Fitting a nanobody to a DUF1566 protein

The surface covered by this nanobody lies on a DUF1566 domain-containing protein from Burkholderiaceae. It is a patch of strands and neighbouring loops, with aromatic side chains set among acidic and small polar ones. Every structure and outcome here was computed, and no binding was measured.

The target sequence was: MTAVTLEQIEAKQQTLSADHAHMSELIEQFKAQSRATEFRLDSVTIPMAPSERCAGPVLADDGSLSHYLILMSVSHEDMNWQAAGEHAEKLGGKRPDAQEGSLLRANLRHMLKDSGAFWLDEEYPDDSAYALCQFFFYGFQSDDRKSASLCAVVVRRFIPSVI

The starting nanobody was: EVQLQASGGGLVQPGGSLRLSCAASGIDSDLNARSWYRQAPGKQREVVATIFGKDKTIYQDSVEGRFTISRDMAKNTVYLQMNSLKPEDTAVYFCNALRFGSGVYEYWGQGTQVTVSS

Predicted complex (target, then binder):
């Protein structure tokens, strides 16, 4: 309880001061790690025909916006894969790709409720006699012979103007 | 019009094997989903295996690794290879098919009995 030296007190004070500064840096690093980030979508106006519906944004693998997907039509009659592609081109659109097919089922379910399956714009790997299709009722994707008759869903892409 | 014809059932000892077949007739296009169901005495009918398109398969947990569903597209026929059979596999087995288009059409075959007993 007695004779501590000023040197001893000052040395401890310097250590505590350094530890406090280091702890403050660690706290700021932790707060930075915990700060929320943001995802920003600019507002956009998409011109659409009365029969068209927006299925929403399609994101690229890096999380950036690729395009907005617009449903143009759902055919009343079944057709083969090639005919579905030709039908889509006549309307100024395309068959949906696999990602787009999933988005259509997720967001425009009520438009596709009676569709059992529709063609996708992708061939089966390693067998060009087959193409991919979206099962609506079961919610997954599979394939069928290109000669089979399935619903033709037609989409177009809307890419907002860049700065 | 569309008919599914199941066959290949029988009596077999535990550990044995059977191969069920389900031929489809009365339709010119592929059936998009082909399934085997089974119904044991006093139980609800349950799905055992499904094949979608050319080769995408899904199995009930209790048969995975022992049963294999496959199809011959040229013959419009689906098979269920059942290996390492157990008494609890005893059931009537039914084949099922779904055709998708602008609607969903479901077809059932008649059952075939599988009995696993010593």
């Amino acid at each position: 309880m007695t004779a501590v030296t000023l040197e001893q007190i000052e040395a401890k004070q310097q250590t505590l001061s350094a530890d406090h500064a280091h702890m403050s840096e660690l706290i700021e690093q932790f707060k930075a790690q915990s700060r929320a980030t943001e995802f920003r979508l600019d507002s956009v106006t998409i011109p659409m025909a009365p029969s068209e519906r927006c299925a929403g944004p399609v994101l690229a693998d890096d999380g950036s916006l690729s395009h907005y997907l617009i449903l143009m039509s759902v055919s009343h009659e079944d057709m083969n894969w090639q005919a579905a592609g030709e039908h889509a081109e006549k309307l100024g659109g395309k068959r949906p790709d696999a990602q787009e097919g999933s988005l259509l089922r997720a967001n425009l379910r009520h438009m596709l409720k009676d569709s059992g399956a529709f063609w996708l714009d992708e061939e089966y790997p390693d067998d060009s006699a087959y193409a991919l299709c979206q099962f609506f009722f079961y919610g997954f994707q599979s394939d069928d012979r290109k000669s089979a008759s399935l619903c033709a869903v037609v989409v177009r892409r809307f890419i907002p103007s860049v700065i | 019009e569309v008919q599914l014809q199941a066959s290949g059932g029988g009596l077999v000892q535990p550990g044995g094997s059977l191969r069920l077949s389900c031929a489809a007739s009365g339709i010119d296009s592929d059936l998009n989903a082909r399934s085997w169901y089974r119904q044991a005495p006093g139980k609800q009918r349950e799905v055992v295996a499904t094949i979608f398109g050319k080769d995408k398969t899904i199995y009930q947990d209790s048969v995975e690794g022992r049963f294999t569903i496959s199809r011959d597209m040229a013959k419009n026929t689906v098979y269920l290879q059942m290996n390492s059979l157990k008494p609890e596999d005893t059931a009537v087995y039914f084949c099922n098919a779904l055709r998708f288009g602008s609607g969903v059409y479901e077809y059932w075959g008649q059952g075939t009995q599988v009995t696993v007993s010593s």

Numbering runs sequentially along each chain, with no antibody scheme. Every change was made in the binder and compared with the incumbent, the best design so far. The first incumbent was the starting nanobody, which had no reliable placement on the target.

The first trial made G101K in CDR3, where the glycine had no assignable partner. The variant was predicted to bind more weakly than the incumbent. Its placement was also uncertain, leaving no contacts to interpret.

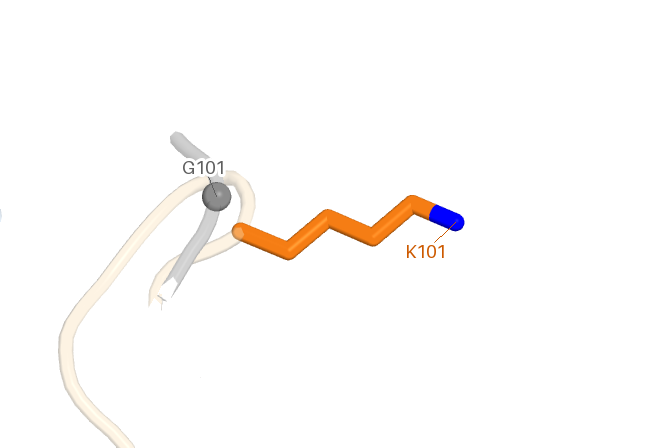
G101K, with no target residue near enough to draw; close-ups show old side chains in gray, new ones in orange and target residues in blue. In every panel, a dashed line is a polar contact in that particular model; the text goes by what most predictions agree on, which may be fewer bonds.

The second trial paired G101H with S102L, neither position having known contacts. The pair was likely a setback, and the nanobody still had no settled position.

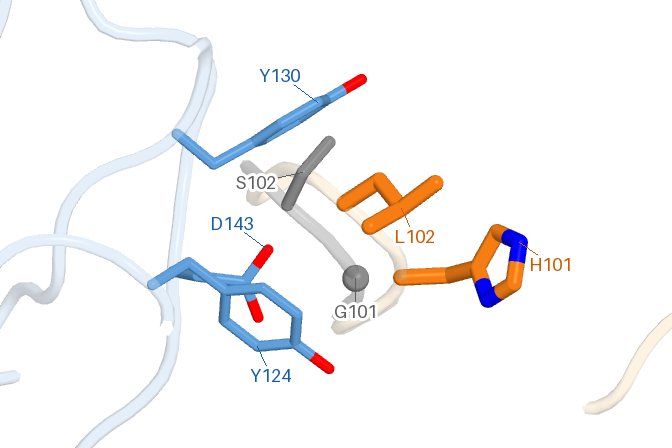
G101H and S102L, with target Y124, Y130 and D143.

Next came G53D, at a CDR2 glycine whose partners were equally unknown. The predicted grip loosened. No dependable complex emerged to explain why.

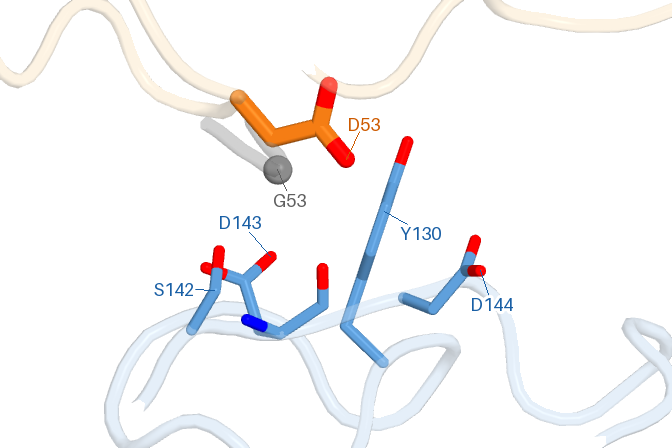
G53D, with target Y130, S142, D143 and D144.

G101H was then tried alone. It was expected to bind more weakly than the incumbent, again without a credible placement. The histidine was therefore unfavourable even without the neighbouring leucine.

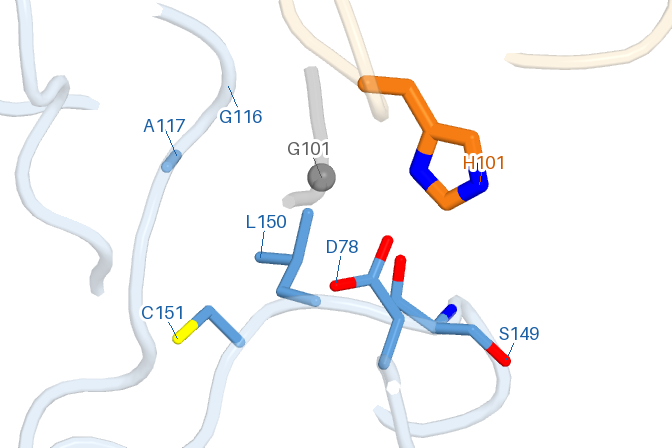
G101H, with target D78, G116, A117 and C151.

G53Q and S102Q put glutamines at two positions still lacking defined partners. This was likely a step backward, and the interface remained unresolved.

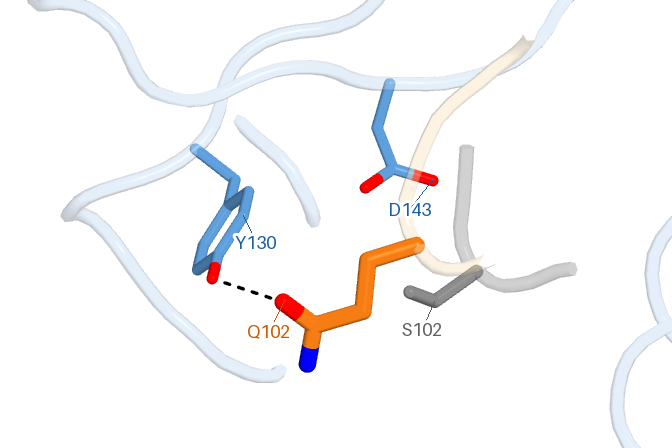
S102Q, with target Y130 and D143.

The following trial combined K54R in CDR2 with S102T in CDR3, again without known contacts for the old residues. The predicted grip tightened greatly, and this became the incumbent. The nanobody now had a well-defined position. Its R54 lay against target Y124, hydrogen-bonded to it and formed a salt bridge with D143. Its T102 nestled against target H76, E77, D78 and C151, hydrogen-bonding to D78 through both backbone and side chain. Arginine's broad charged group suits a tyrosine beside an acid, and threonine adds a methyl while keeping serine's hydroxyl. Either could have mattered, since neither change was made alone.

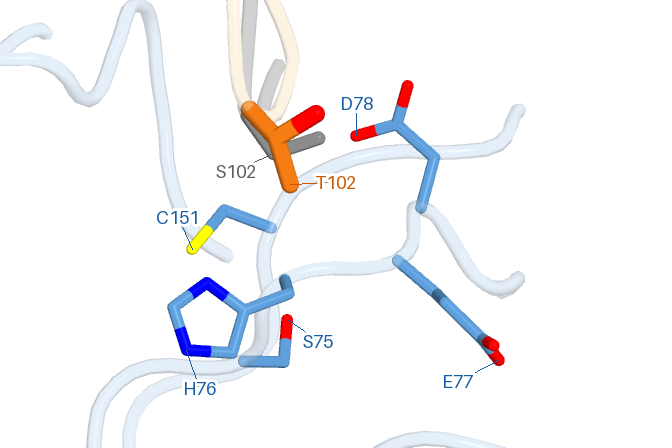
S102T, with target S75, H76, E77, D78 and C151.

F52W enlarged a CDR2 ring that rested on target Y138 and F140. The variant was predicted to bind far more weakly than the incumbent. It could no longer be placed reliably, perhaps because the larger indole did not fit against those aromatics.

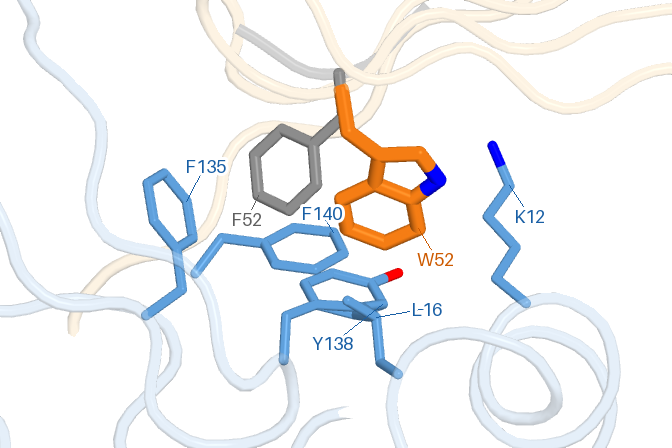
F52W, with target F135, Y138 and F140.

D30R reversed a charge in CDR1. The aspartate had touched target R145, formed a salt bridge with it and made a backbone hydrogen bond to D144, but it also sat close to the negative charges of D143 and D144. The change was likely an improvement and was carried forward. R30 kept the backbone bond, hydrogen-bonded to target S142 and the D143 backbone, and formed a salt bridge with D143. Binder D28 gave up its salt bridge to target R145 and hydrogen bond to S147 while gaining a backbone bond to R145, and binder M73 met target Y130. Relief of repulsion between acids plausibly contributed.

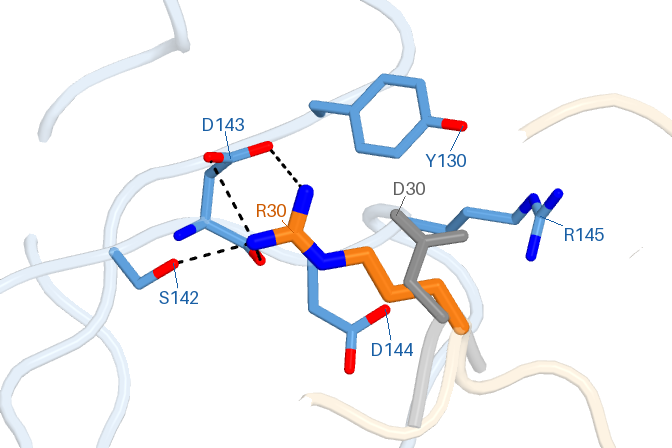
D30R, with target S142, D143, D144 and R145.

D28Y and S29D came together. Binder D28 had touched target S147 besides its backbone bond to R145, and binder S29 had hydrogen-bonded to target D144. The predicted grip loosened sharply, and the placement became uncertain. An acid beside D144 could be repelled, though the bulky tyrosine might equally have been responsible.

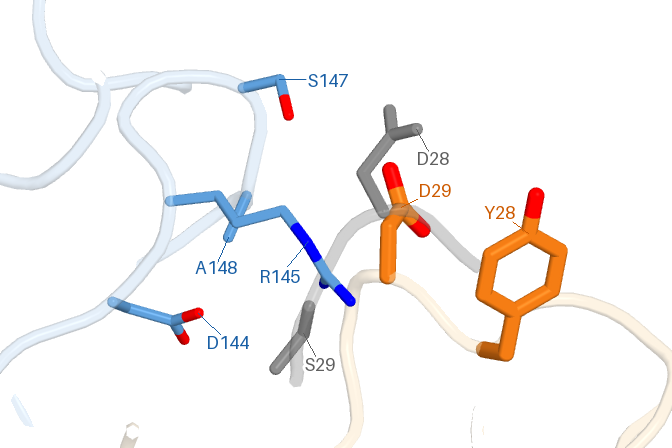
D28Y and S29D, with target D144, R145, S147 and A148.

F100L replaced a CDR3 ring lying across target G116, A117, F135 and Y138. The variant was expected to show much weaker binding than the incumbent. Leucine reached only G116 and F135. Binder R54 picked up target D127 and Y130, but binder D28 and S29 lost their contacts. A flat ring probably filled this site in a way that helped seat the whole nanobody.

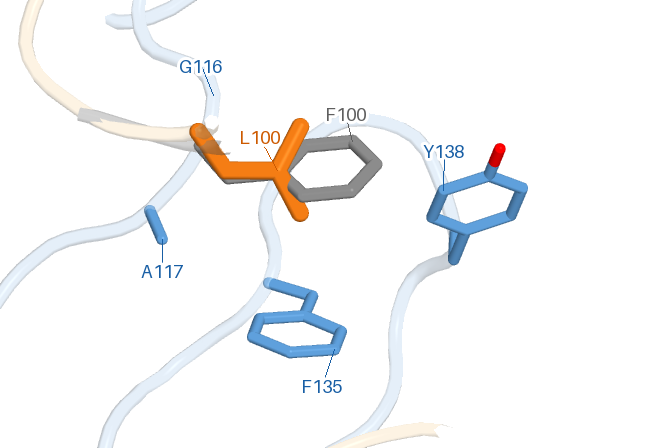
F100L, with target G116, A117, F135 and Y138.

N32Q and R54K were tried next. Binder N32 had touched target F135 and hydrogen-bonded to S142 and the D143 backbone, while R54 held target Y124 and D143. The pair was likely a major setback. Neither replacement kept a steady contact, and binder R30 lost its bond to target S142, although binder Y105 gained one to D78. Similar chemistry apparently could not replace the original geometry, but the two effects could not be separated.

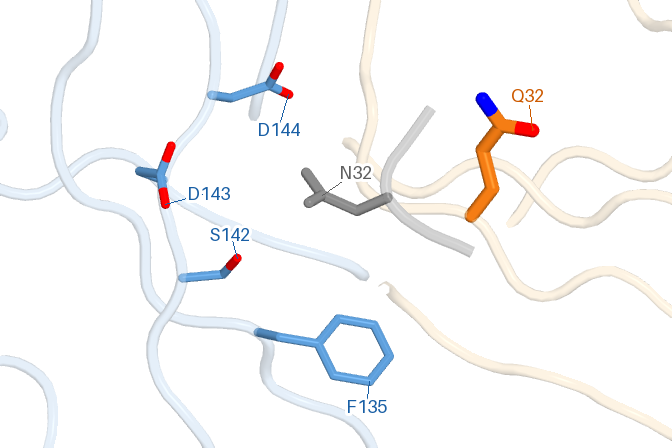
N32Q, with target F135, S142, D143 and D144.

F100V returned to the ring covering target G116, A117, F135 and Y138. The modelled grip loosened markedly. Valine touched all but Y138, while binder D28 lost its hold on target R145 and S147. As with leucine, a smaller aliphatic group seemed a poor substitute, and the disturbance reached CDR1.

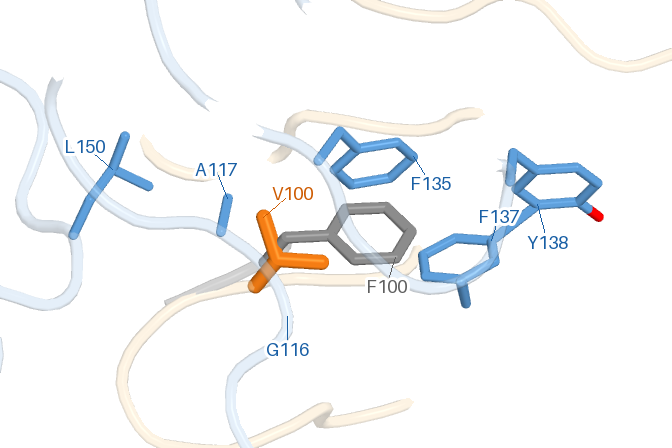
F100V, with target G116, A117, F135 and Y138.

S29K removed the hydroxyl that bonded to target D144. The variant was predicted to bind far more weakly than the incumbent, and it had no dependable placement. Although lysine's charge complements aspartate, its length may not have suited the space.

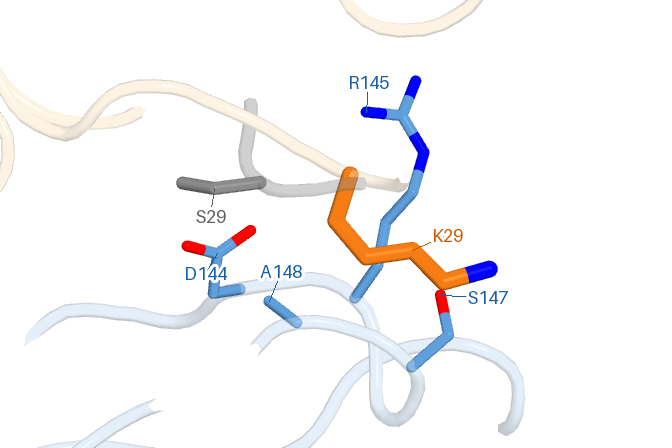
S29K, with target D144, R145, S147 and A148.

F100L was then combined with T102S, altering both the ring beside target F135 and the threonine against H76, E77, D78 and C151. This was likely a large step backward. Serine kept the D78 hydrogen bonds and gained one to the H76 backbone, but no longer touched E77. Leucine again missed A117 and Y138. Since F100L had fared badly alone, the result said little about the threonine's methyl.

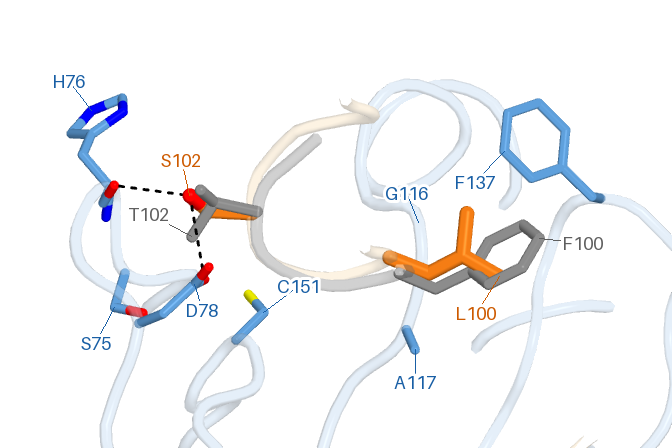
F100L and T102S, with target H76, D78, G116, A117 and C151.

R99S removed the CDR3 arginine paired with target D78. The predicted grip loosened greatly, and the nanobody lost its defined position. The salt bridge probably anchored the loop, and a short neutral serine could not replace it.

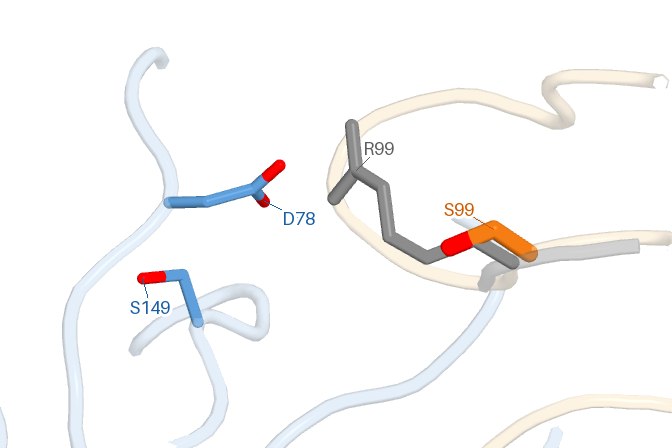
R99S, with target D78 and S149.

S29T added a methyl to the serine bonded to target D144. The variant's computed binding was much weaker than the incumbent's. Threonine touched target A148 instead of making that bond, and binder R30 lost its hydrogen bonds to target S142 and the D143 backbone. Together with the lysine result, this suggested a site with little tolerance for anything larger than serine.

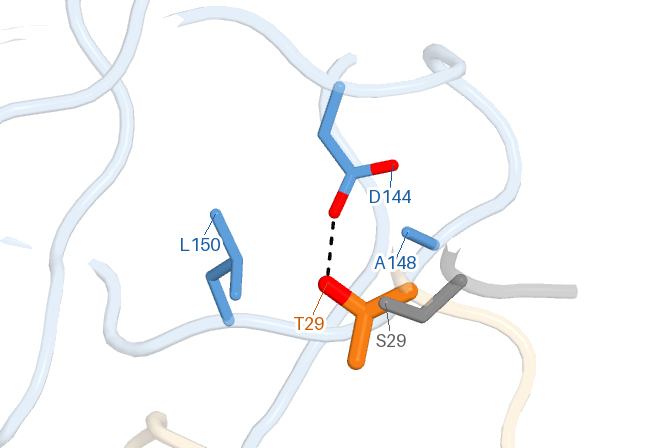
S29T, with target D144, A148 and L150.

R30V removed the arginine that engaged target S142 and D143 and whose backbone bonded to D144. It was likely an improvement, and it became the incumbent. Valine kept the backbone bond and lay against target D144 and R145. Binder A74 gained a backbone bond to R145, while binder M73 left target Y130. A positive charge was evidently unnecessary here. Both replacements had removed the original acid, and the compact valine may have let the loop and nearby framework settle better.

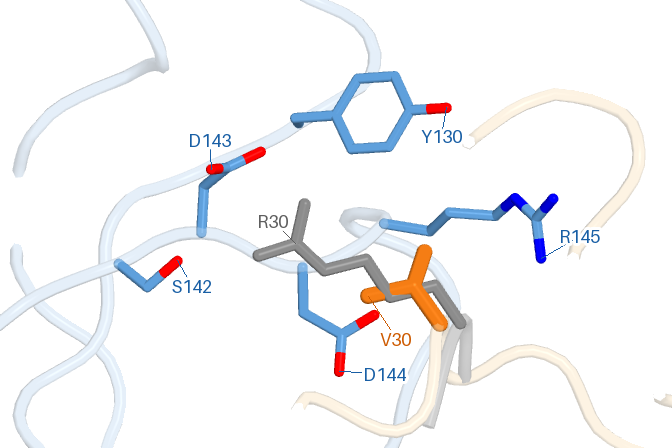
R30V, with target S142, D143, D144 and R145.

G101V and T102L altered two CDR3 neighbours. The glycine had made backbone-to-backbone hydrogen bonds with target G116 and A117, and the threonine had bonded to D78. The predicted grip loosened severely, with no reliable placement. Valine may have hindered the close backbone approach, and leucine lacks a hydroxyl, but neither effect was isolated.

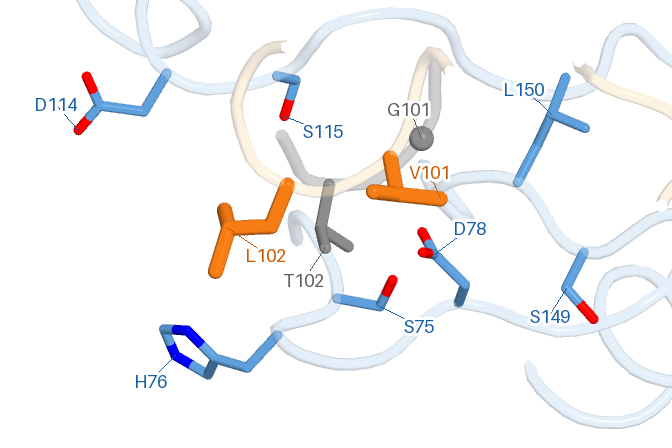
G101V and T102L, with target H76, D78, D114 and S115.

The best design overall carried D30V, K54R and S102T. It had a confidently modelled interface and was predicted to bind far better than the start.

Its sequence was: EVQLQASGGGLVQPGGSLRLSCAASGIDSVLNARSWYRQAPGKQREVVATIFGRDKTIYQDSVEGRFTISRDMAKNTVYLQMNSLKPEDTAVYFCNALRFGTGVYEYWGQGTQVTVSS

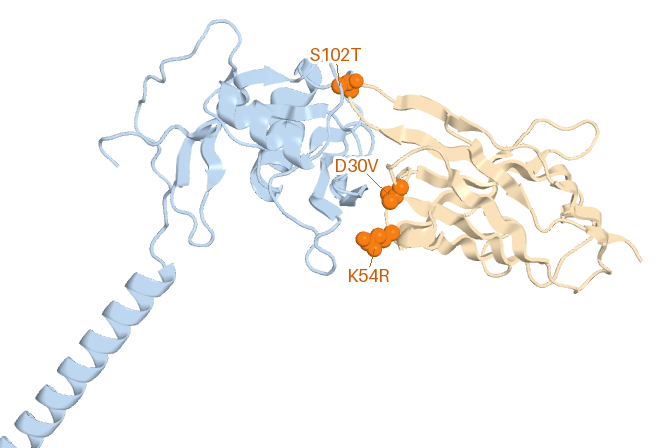
The final complex, with the target pale blue, the binder pale orange and side chains that differ from the start as orange spheres.

The predictions favor a CDR3 with arginine at 99 for target D78, phenylalanine at 100 against G116, A117 and F135, glycine at 101 for backbone pairing, and a small hydroxyl side chain, here threonine, at 102. In CDR2 they favor phenylalanine at 52 against target Y138 and F140, and arginine at 54 for Y124 and D143. In CDR1 they favor serine at 29 for target D144, compact valine at 30 and asparagine at 32 for S142 and D143, while the backbones of binder D28, M73 and A74 hold target R145. The preferences at 32, 54 and 102 rest on paired changes and are less certain. The predictions argue against an acid at 30, a larger residue at 29, 52 or 101, an aliphatic replacement at 100, and loss of the arginine at 99.